Substitutions in an antibody Fv modelled against a Haloferuviridae endonuclease

The target was an endonuclease from unclassified Haloferuviridae: MTDKANRVYHSWLQSLSQAGWNADKVDSIKFNHGSETAKHQHAKVATAHILRNAGYRIDTEVTHPERGEIDVIAIPTKESQEPFAVELETSPTPETTQDKLERYYDGTPFVECYVVNLSKVGTDVIEMRKDIQMQL

The starting Fv, with its heavy chain (HC) and light chain (LC) each numbered sequentially: VH: QVHLEESGGGLVKPGGSLRLSCVASGFTFDDYWMSWIRQAPGKGLEWLSYIGFDNSSISNADSMKGRFTISRDNARSSLYLQVHSLRVEDTAVYYCARSNDPFLPPPGAFDHWGQGTLVTVSS VL: QSALTQPPSASGTPGQRVTISCSGSSSNSYISRVHWYQQLPGTAPKLLIYSNNKRPSGVPDRFSGSRSGTSASLAISGLRSEDEADYYCAAWDQYNLVYVFGTGTKVTVL

Computed backbone of the complex, before any changes:
Amino acid sequence: MTDKANRVYHSWLQSLSQAGWNADKVDSIKFNHGSETAKHQHAKVATAHILRNAGYRIDTEVTHPERGEIDVIAIPTKESQEPFAVELETSPTPETTQDKLERYYDGTPFVECYVVNLSKVGTDVIEMRKDIQMQL
Amino acid sequence: QVHLEESGGGLVKPGGSLRLSCVASGFTFDDYWMSWIRQAPGKGLEWLSYIGFDNSSISNADSMKGRFTISRDNARSSLYLQVHSLRVEDTAVYYCARSNDPFLPPPGAFDHWGQGTLVTVSS
Amino acid sequence: QSALTQPPSASGTPGQRVTISCSGSSSNSYISRVHWYQQLPGTAPKLLIYSNNKRPSGVPDRFSGSRSGTSASLAISGLRSEDEADYYCAAWDQYNLVYVFGTGTKVTVL
């Protein structure tokens, strides 16, 4: 990673921290012990790889003391990019999706929150990646 | 500077077929999701299809099913729409459009549009 | 195909503020990131606002967007004759995996 990309990345980490998000300073994939299904774990890894291939660094299981927990965040490495969140949901509804958007979008550095509907995502590795890409 | 140029429109009889093309320049075509949108005379915009970085990632409106096929040729920086079994209600200007960020996941905004190509379906 | 509802027309005199609403139906009421397009007569659409409230380079700041709940709004302040155009909202319906344009609003400058 270039020095410029590192400066962009760390600048966004600082902005997220100032907004109350507990994000690691290490590009990492973390799993929720004891309450996360295998499909959710696989989807998280697939999402992280899609975003890394698009030039983002990622963090997972990112918490905010008042807003909750985000499955995956995309952290820019280029000045033309903006940070966004991804939620992996088994069966989202319009109401639950809207609640997530208000919780994560309003007053935060995140410009977008994508809600991936896992009920429309296959379990085959190749198909899972394609199905998630179509929803991001 | 980003440029999209559609072609392949024209007058066709009901039941006919056309292949619409969109040639891209001024950006790395391979890195962008692309779309076709149409507009019937005096009507609003109708999204038809979204295509990802290759031909394996396609989302279509219901109005396309069975009759229209989107594809892309990255080596030629070209987007295509094959239209079959045309009806009078398919008369429209057909636009090619590019997603607004090569690194944001679609579906985003369309930040560049071609000038459109007119398809007229008339007996 | 899902639709986003806009008023068919809006009007104002030069210098006034005009607002345009955009809302989904109950069957496709998801509105997360709303984009706005301006279409001048006889031309292709042009991106005016993206992701609810962001302006692309070159769009004057008298154009602004907002979202509240399941509705979005475009505001044109300091209305000018060159703003006479059709305006469309748009959003991705991630439940049905389709992109949806609004019904369109014709803005007339009186």

All structures and binding outcomes here were computed, and none was measured.

Trial 1. HC P105→Q in CDR-H3 and LC S32→G in CDR-L1 came out ahead of the starting design in the prediction, and the variant became the current lead. The start had no reliable binding pose. Now HC Q105 formed a main-chain hydrogen bond with the target's last residue, L136, while LC G32 grazed target E112. Either substitution could have let its loop settle, since both loosen backbone constraints.

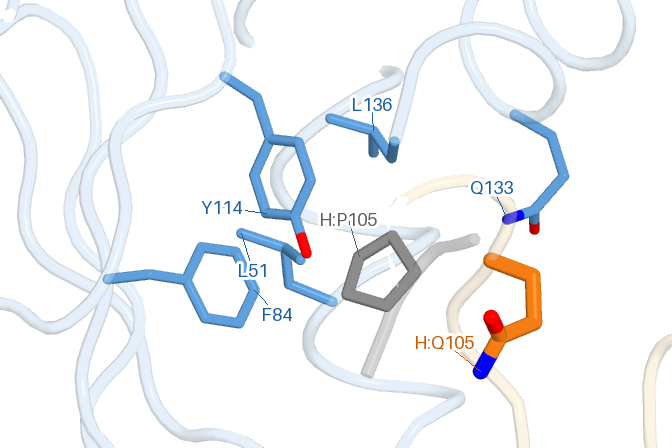
HC P105→Q with target F84, Y114, Q133 and L136, showing the old side chain in gray, the new in orange and target residues in blue. Each close-up shows one of several predicted models, with close polar atoms joined by dashes; the discussion ignores those that don't recur across predictions.

Trial 2. With HC L104→W and LC Y30→S, predicted affinity fell, and the pair was dropped. HC L104 had nestled against target A54, Y56 and F84, and LC Y30 against the helix bearing target T97 and L101. The variant could not be placed reliably. Tryptophan may have been the wrong shape for the hydrophobic patch, while serine offered little surface to the helix.

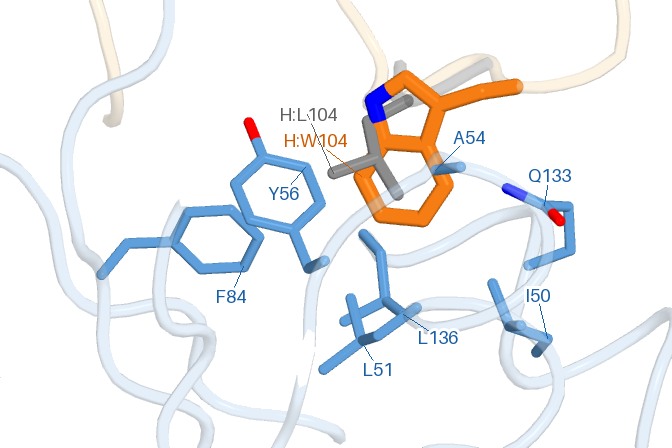
HC L104→W beside target A54, Y56, F84 and L136.

Trial 3. LC Y30→I and LC N96→K underperformed the current lead in silico and were not kept. The pose again became uncertain. Isoleucine retained hydrophobicity but lacked the flat ring that had lain against target T97 and L101. LC N96, in CDR-L3, had brushed target K120, so a lysine there may have brought like charges together.

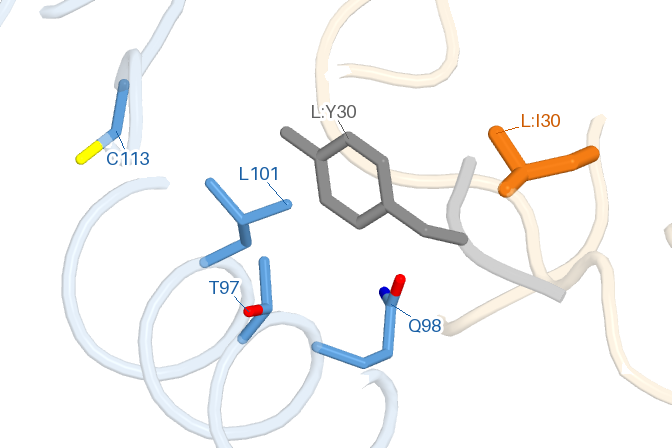
LC Y30→I, laid onto the earlier pose, with target T97, Q98 and L101.

Trial 4. The variant with HC L104→F and LC I31→S was expected to be a much weaker binder and was discarded. It had no dependable pose. LC I31 had only skimmed target Q98 and L101, so suspicion fell more on HC 104, where a rigid ring may have fitted target A54, Y56 and F84 less well than leucine.

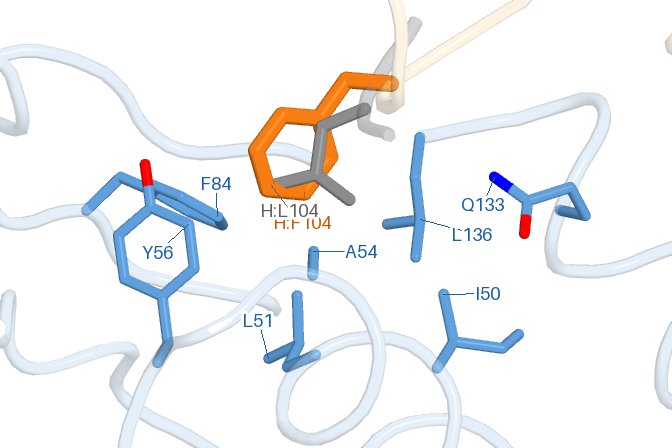
HC L104→F near target A54, Y56 and F84.

Trial 5. HC F103→M, HC L104→V and LC R33→L together came out behind in the prediction, leaving the current lead in place. HC F103 had rested on target A54, and LC R33 had held target E112 through a salt bridge and a backbone hydrogen bond. Leucine could not form that salt bridge, and valine may have been too short for the patch around target F84. Without a reliable pose, the cause remained open.

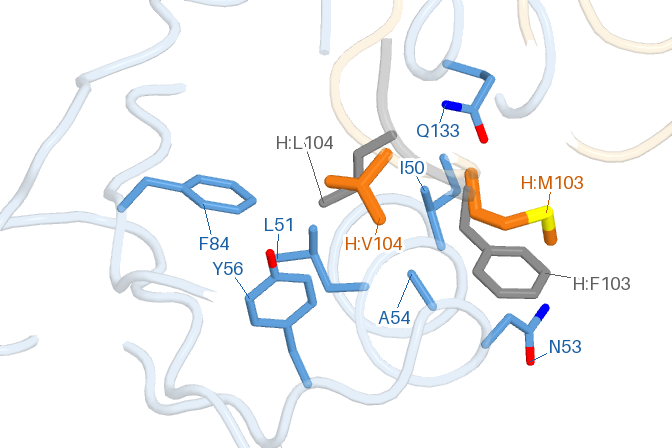
HC L104→V and HC F103→M with target A54, Y56 and F84.

Trial 6. HC F103→D, HC P106→T, HC P107→S and LC R33→I raised predicted affinity, and all were carried forward. HC D103 still lay against target A54. HC T106 made a main-chain hydrogen bond with target L136, where proline, which lacks an amide hydrogen, had only packed. HC S107 gave up proline's contact with target Y114. LC I33 traded the salt bridge for packing against target V111 and E112, so that charge pair was dispensable here. Elsewhere, HC S56 gained a hydrogen bond to target K130, and LC framework residue R67 gained one to target Y105. No single substitution could be credited.

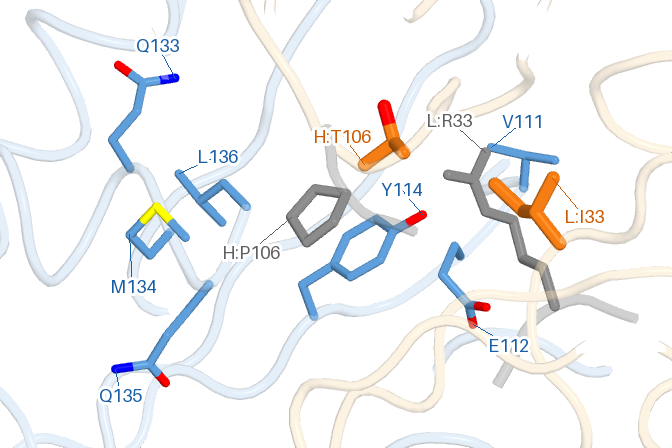
LC R33→I and HC P106→T with target V111, E112, Q135 and L136.

Trial 7. The combination of HC D103→I, LC G32→E, LC N52→D and LC Y95→L was predicted to bind far more weakly and was set aside. No trustworthy pose emerged. LC G32 had bordered target E112, and LC N52, in CDR-L2, the adjacent V111, so the new carboxylates may have been repelled by the glutamate. The effects of changing HC D103, against target A54, and LC Y95, against target T93 and P94, could not be separated out.

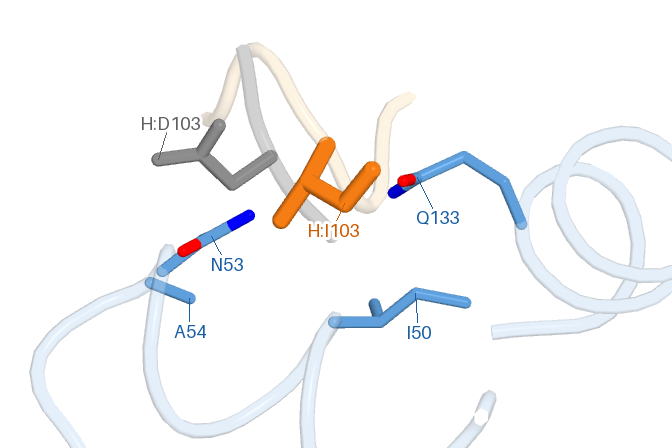
HC D103→I, laid onto the earlier pose, with target N53, A54 and Q133.

Trial 8. HC S57→A and LC Y95→L outperformed the current lead by a wide margin in silico, and this variant replaced it. In CDR-H2, HC S57 had touched target M134, and alanine touched K130 as well. A methyl group plausibly suited methionine and the aliphatic stem of lysine better than a hydroxyl. LC L95 lay along target P94, T97 and Q98, farther into the helix than tyrosine had reached. Its presence here suggested that it had not been the main liability in trial 7.

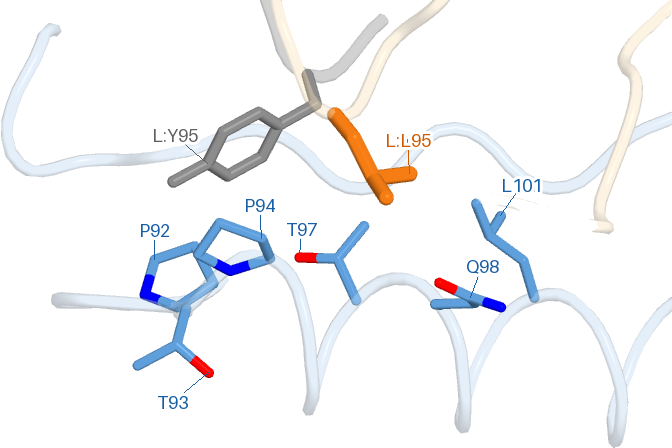
LC Y95→L with target T93, P94, T97 and Q98.

Trial 9. Predicted affinity fell sharply with HC L104→F, HC S107→L, LC N28→D and LC G32→D, none of which was retained. The pose lost definition. In the current lead, HC S107 now hydrogen-bonded to target Y114, which a leucine side chain could not do, and LC N28 just reached target Q98. Earlier suspects also recurred: an aromatic ring at HC 104 beside target F84, and an acid at LC 32 beside target E112.

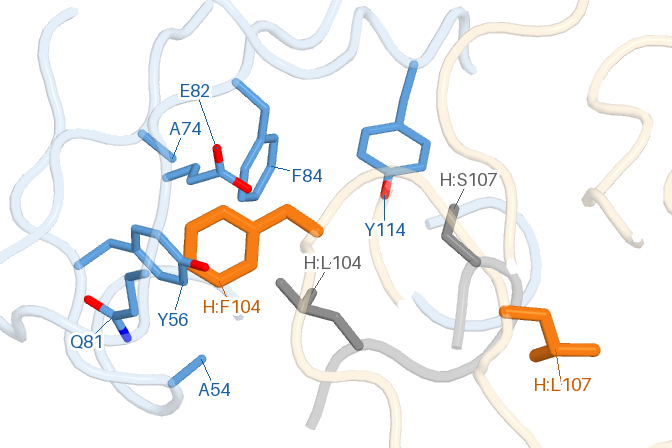
HC L104→F and HC S107→L, laid onto the earlier pose, with target Y56, F84 and Y114.

Trial 10. LC S29→I, LC I33→A and LC L95→Y came out far behind in the prediction and were dropped. The variant's pose was uncertain. Isoleucine removed the hydroxyl with which LC S29 had hydrogen-bonded to target Q98 and E102, and alanine offered less surface to target V111 and E112. Restoring tyrosine undid the leucine contact along target P94, T97 and Q98. Any of these could have contributed.

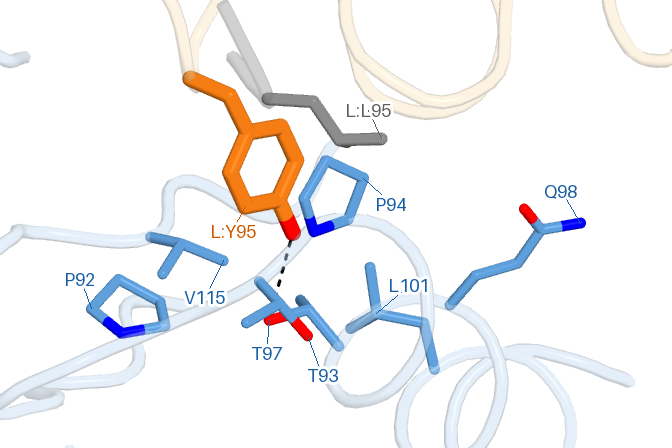
LC L95→Y near target P94, T97 and Q98.

Trial 11. With HC Q105→P, LC I31→S and LC G32→R, the Fv was predicted to bind more tightly and became the current lead. LC I31 had made no lasting contact, whereas serine hydrogen-bonded to target E112. Glycine had only grazed E112, but LC R32 made a backbone hydrogen bond to it and lay against target L101 and Y105. Arginine's long stem probably suited that helix face, and its charge the acidic neighbour. The restored HC P105 rested on target Q133, so the glutamine from trial 1 was no longer needed. HC Y50 also gained a hydrogen bond to the backbone of target M134.

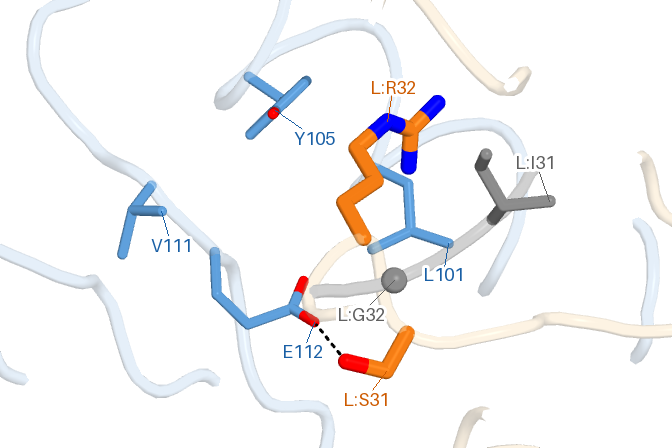
LC G32→R and LC I31→S with target L101, Y105, V111 and E112.

Trial 12. HC G52→N and LC Y30→G underperformed badly in silico and were not adopted. HC G52, in CDR-H2, had made no stable contact, and asparagine merely brushed target K130. LC 30 touched target L101 only lightly both before and after. These contacts explained little, although the bond from HC Y50 to target M134 disappeared. Adding or removing a glycine may have altered loop shape.

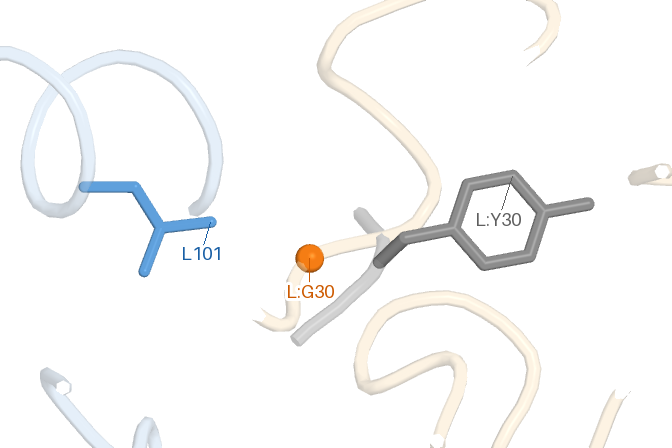
LC Y30→G beside target L101.

Trial 13. HC I58→A with LC Q94→N was expected to give a weaker binder, and the current lead stood. HC 58 stayed in marginal contact with target M134. LC Q94 had hydrogen-bonded to the backbone of target C113 and V115, whereas asparagine only skimmed target L101 and E112. Being one methylene shorter, it probably could not reach the strand.

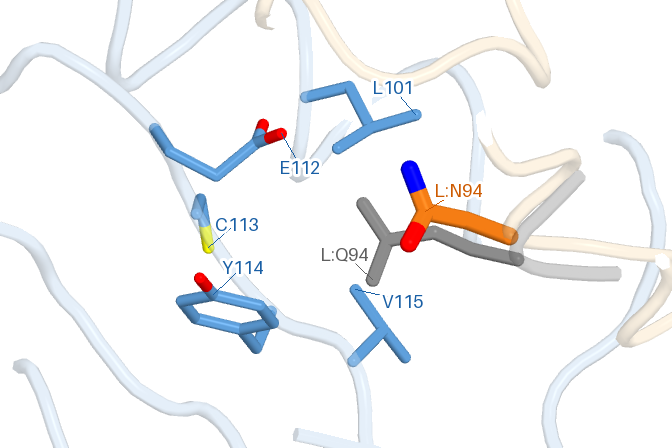
LC Q94→N with target E112, C113, Y114 and V115.

Trial 14. Predicted affinity declined after HC D103→N and HC S107→R, so neither was kept. HC N103 preserved aspartate's packing with target A54 and its backbone bond to target Q133. HC R107 lay against target F84 and Y114 but lacked serine's hydrogen bond to Y114. The bonds from HC T106 to the L136 backbone and from HC Y50 to M134 also weakened or shifted at the target's end, with the main-chain pairing to L136 lost. The bulky arginine may have displaced CDR-H3.

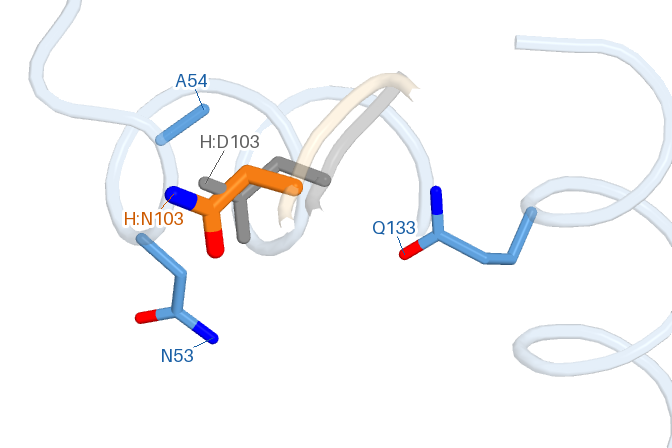
HC D103→N with target N53, A54 and Q133.

Trial 15. HC G52→N and LC Q94→N, paired this time, came out well behind in the prediction and were discarded. HC N52 found no lasting partner. LC N94 bonded to the backbone of target Q135 instead of C113 and V115, while LC R32 lost target L101 and LC R67 lost its bond to target Y105. The new bond apparently did not compensate for leaving the strand.

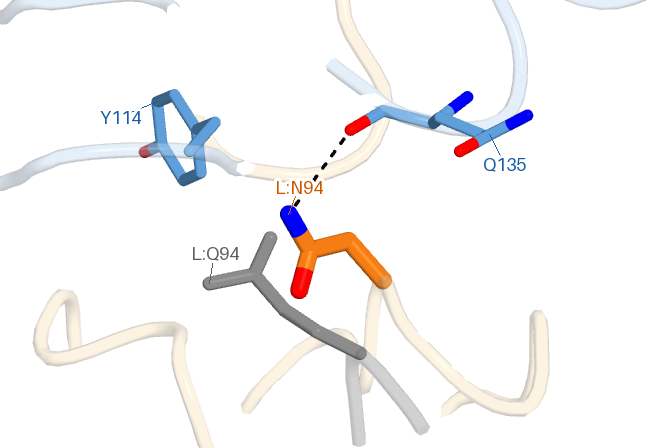
LC Q94→N, with the old binder laid onto the new pose, near target Y114 and Q135.

Trial 16. The Fv carrying HC S56→H and HC A57→V was predicted to bind much more weakly and was not taken forward. HC H56 leaned against target K130 without the backbone hydrogen bond that HC S56 had made. Where alanine had packed with target K130 and M134, valine only grazed M134. The larger side chains may have held CDR-H2 away from this helix.

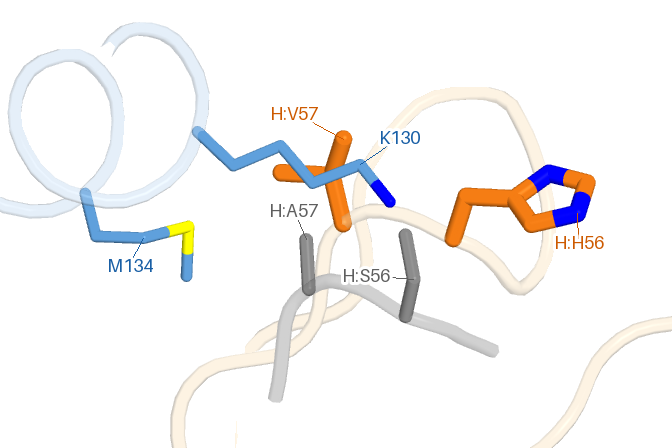
HC S56→H and HC A57→V with target K130 and M134.

The best design came from trial 11 and was predicted to bind far more tightly than the start, with a well-defined interface. It retained HC S57→A, F103→D, P106→T and P107→S, together with LC I31→S, G32→R, R33→I and Y95→L.

Its sequence was: VH: QVHLEESGGGLVKPGGSLRLSCVASGFTFDDYWMSWIRQAPGKGLEWLSYIGFDNSAISNADSMKGRFTISRDNARSSLYLQVHSLRVEDTAVYYCARSNDPDLPTSGAFDHWGQGTLVTVSS VL: QSALTQPPSASGTPGQRVTISCSGSSSNSYSRIVHWYQQLPGTAPKLLIYSNNKRPSGVPDRFSGSRSGTSASLAISGLRSEDEADYYCAAWDQLNLVYVFGTGTKVTVL

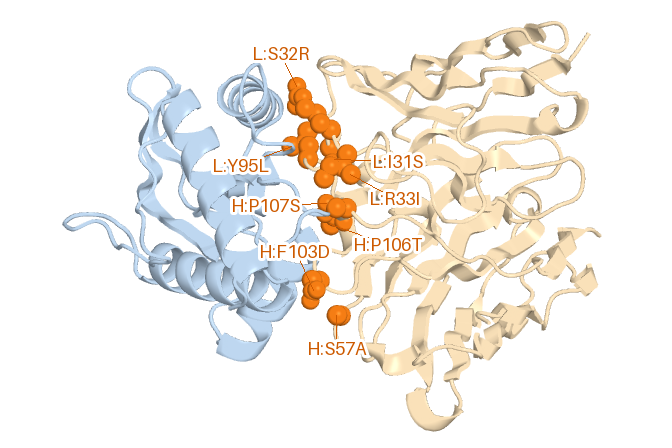
The whole final complex, with the target in pale blue, the binder in pale orange and side chains differing from the start as orange spheres.

Because substitutions were always tested in groups, the preferences at single positions remained inferences. On the heavy chain, the predictions favored a close fit to the target's C-terminal end: small residues at HC 56 and 57 against target K130 and M134, tyrosine at HC 50 bonding to the M134 backbone, and threonine at HC 106 pairing with the L136 backbone. They also favored aspartate at HC 103 beside target A54, leucine at HC 104 against target F84 and L136, and serine at HC 107 bonding to target Y114.

On the light chain, they favored serine, arginine and isoleucine at LC 31 to 33 around target E112, with LC R32 and R67 engaging target Y105. LC 94 was best served by a glutamine long enough to reach the backbone of target C113 and V115, and LC 95 by leucine against target P94. The predictions disfavored variants with an acid at LC 32, an aromatic residue or valine at HC 104, added bulk at HC 56, 57 or 107, asparagine at HC 52 or LC 94, or a replacement for LC Y30.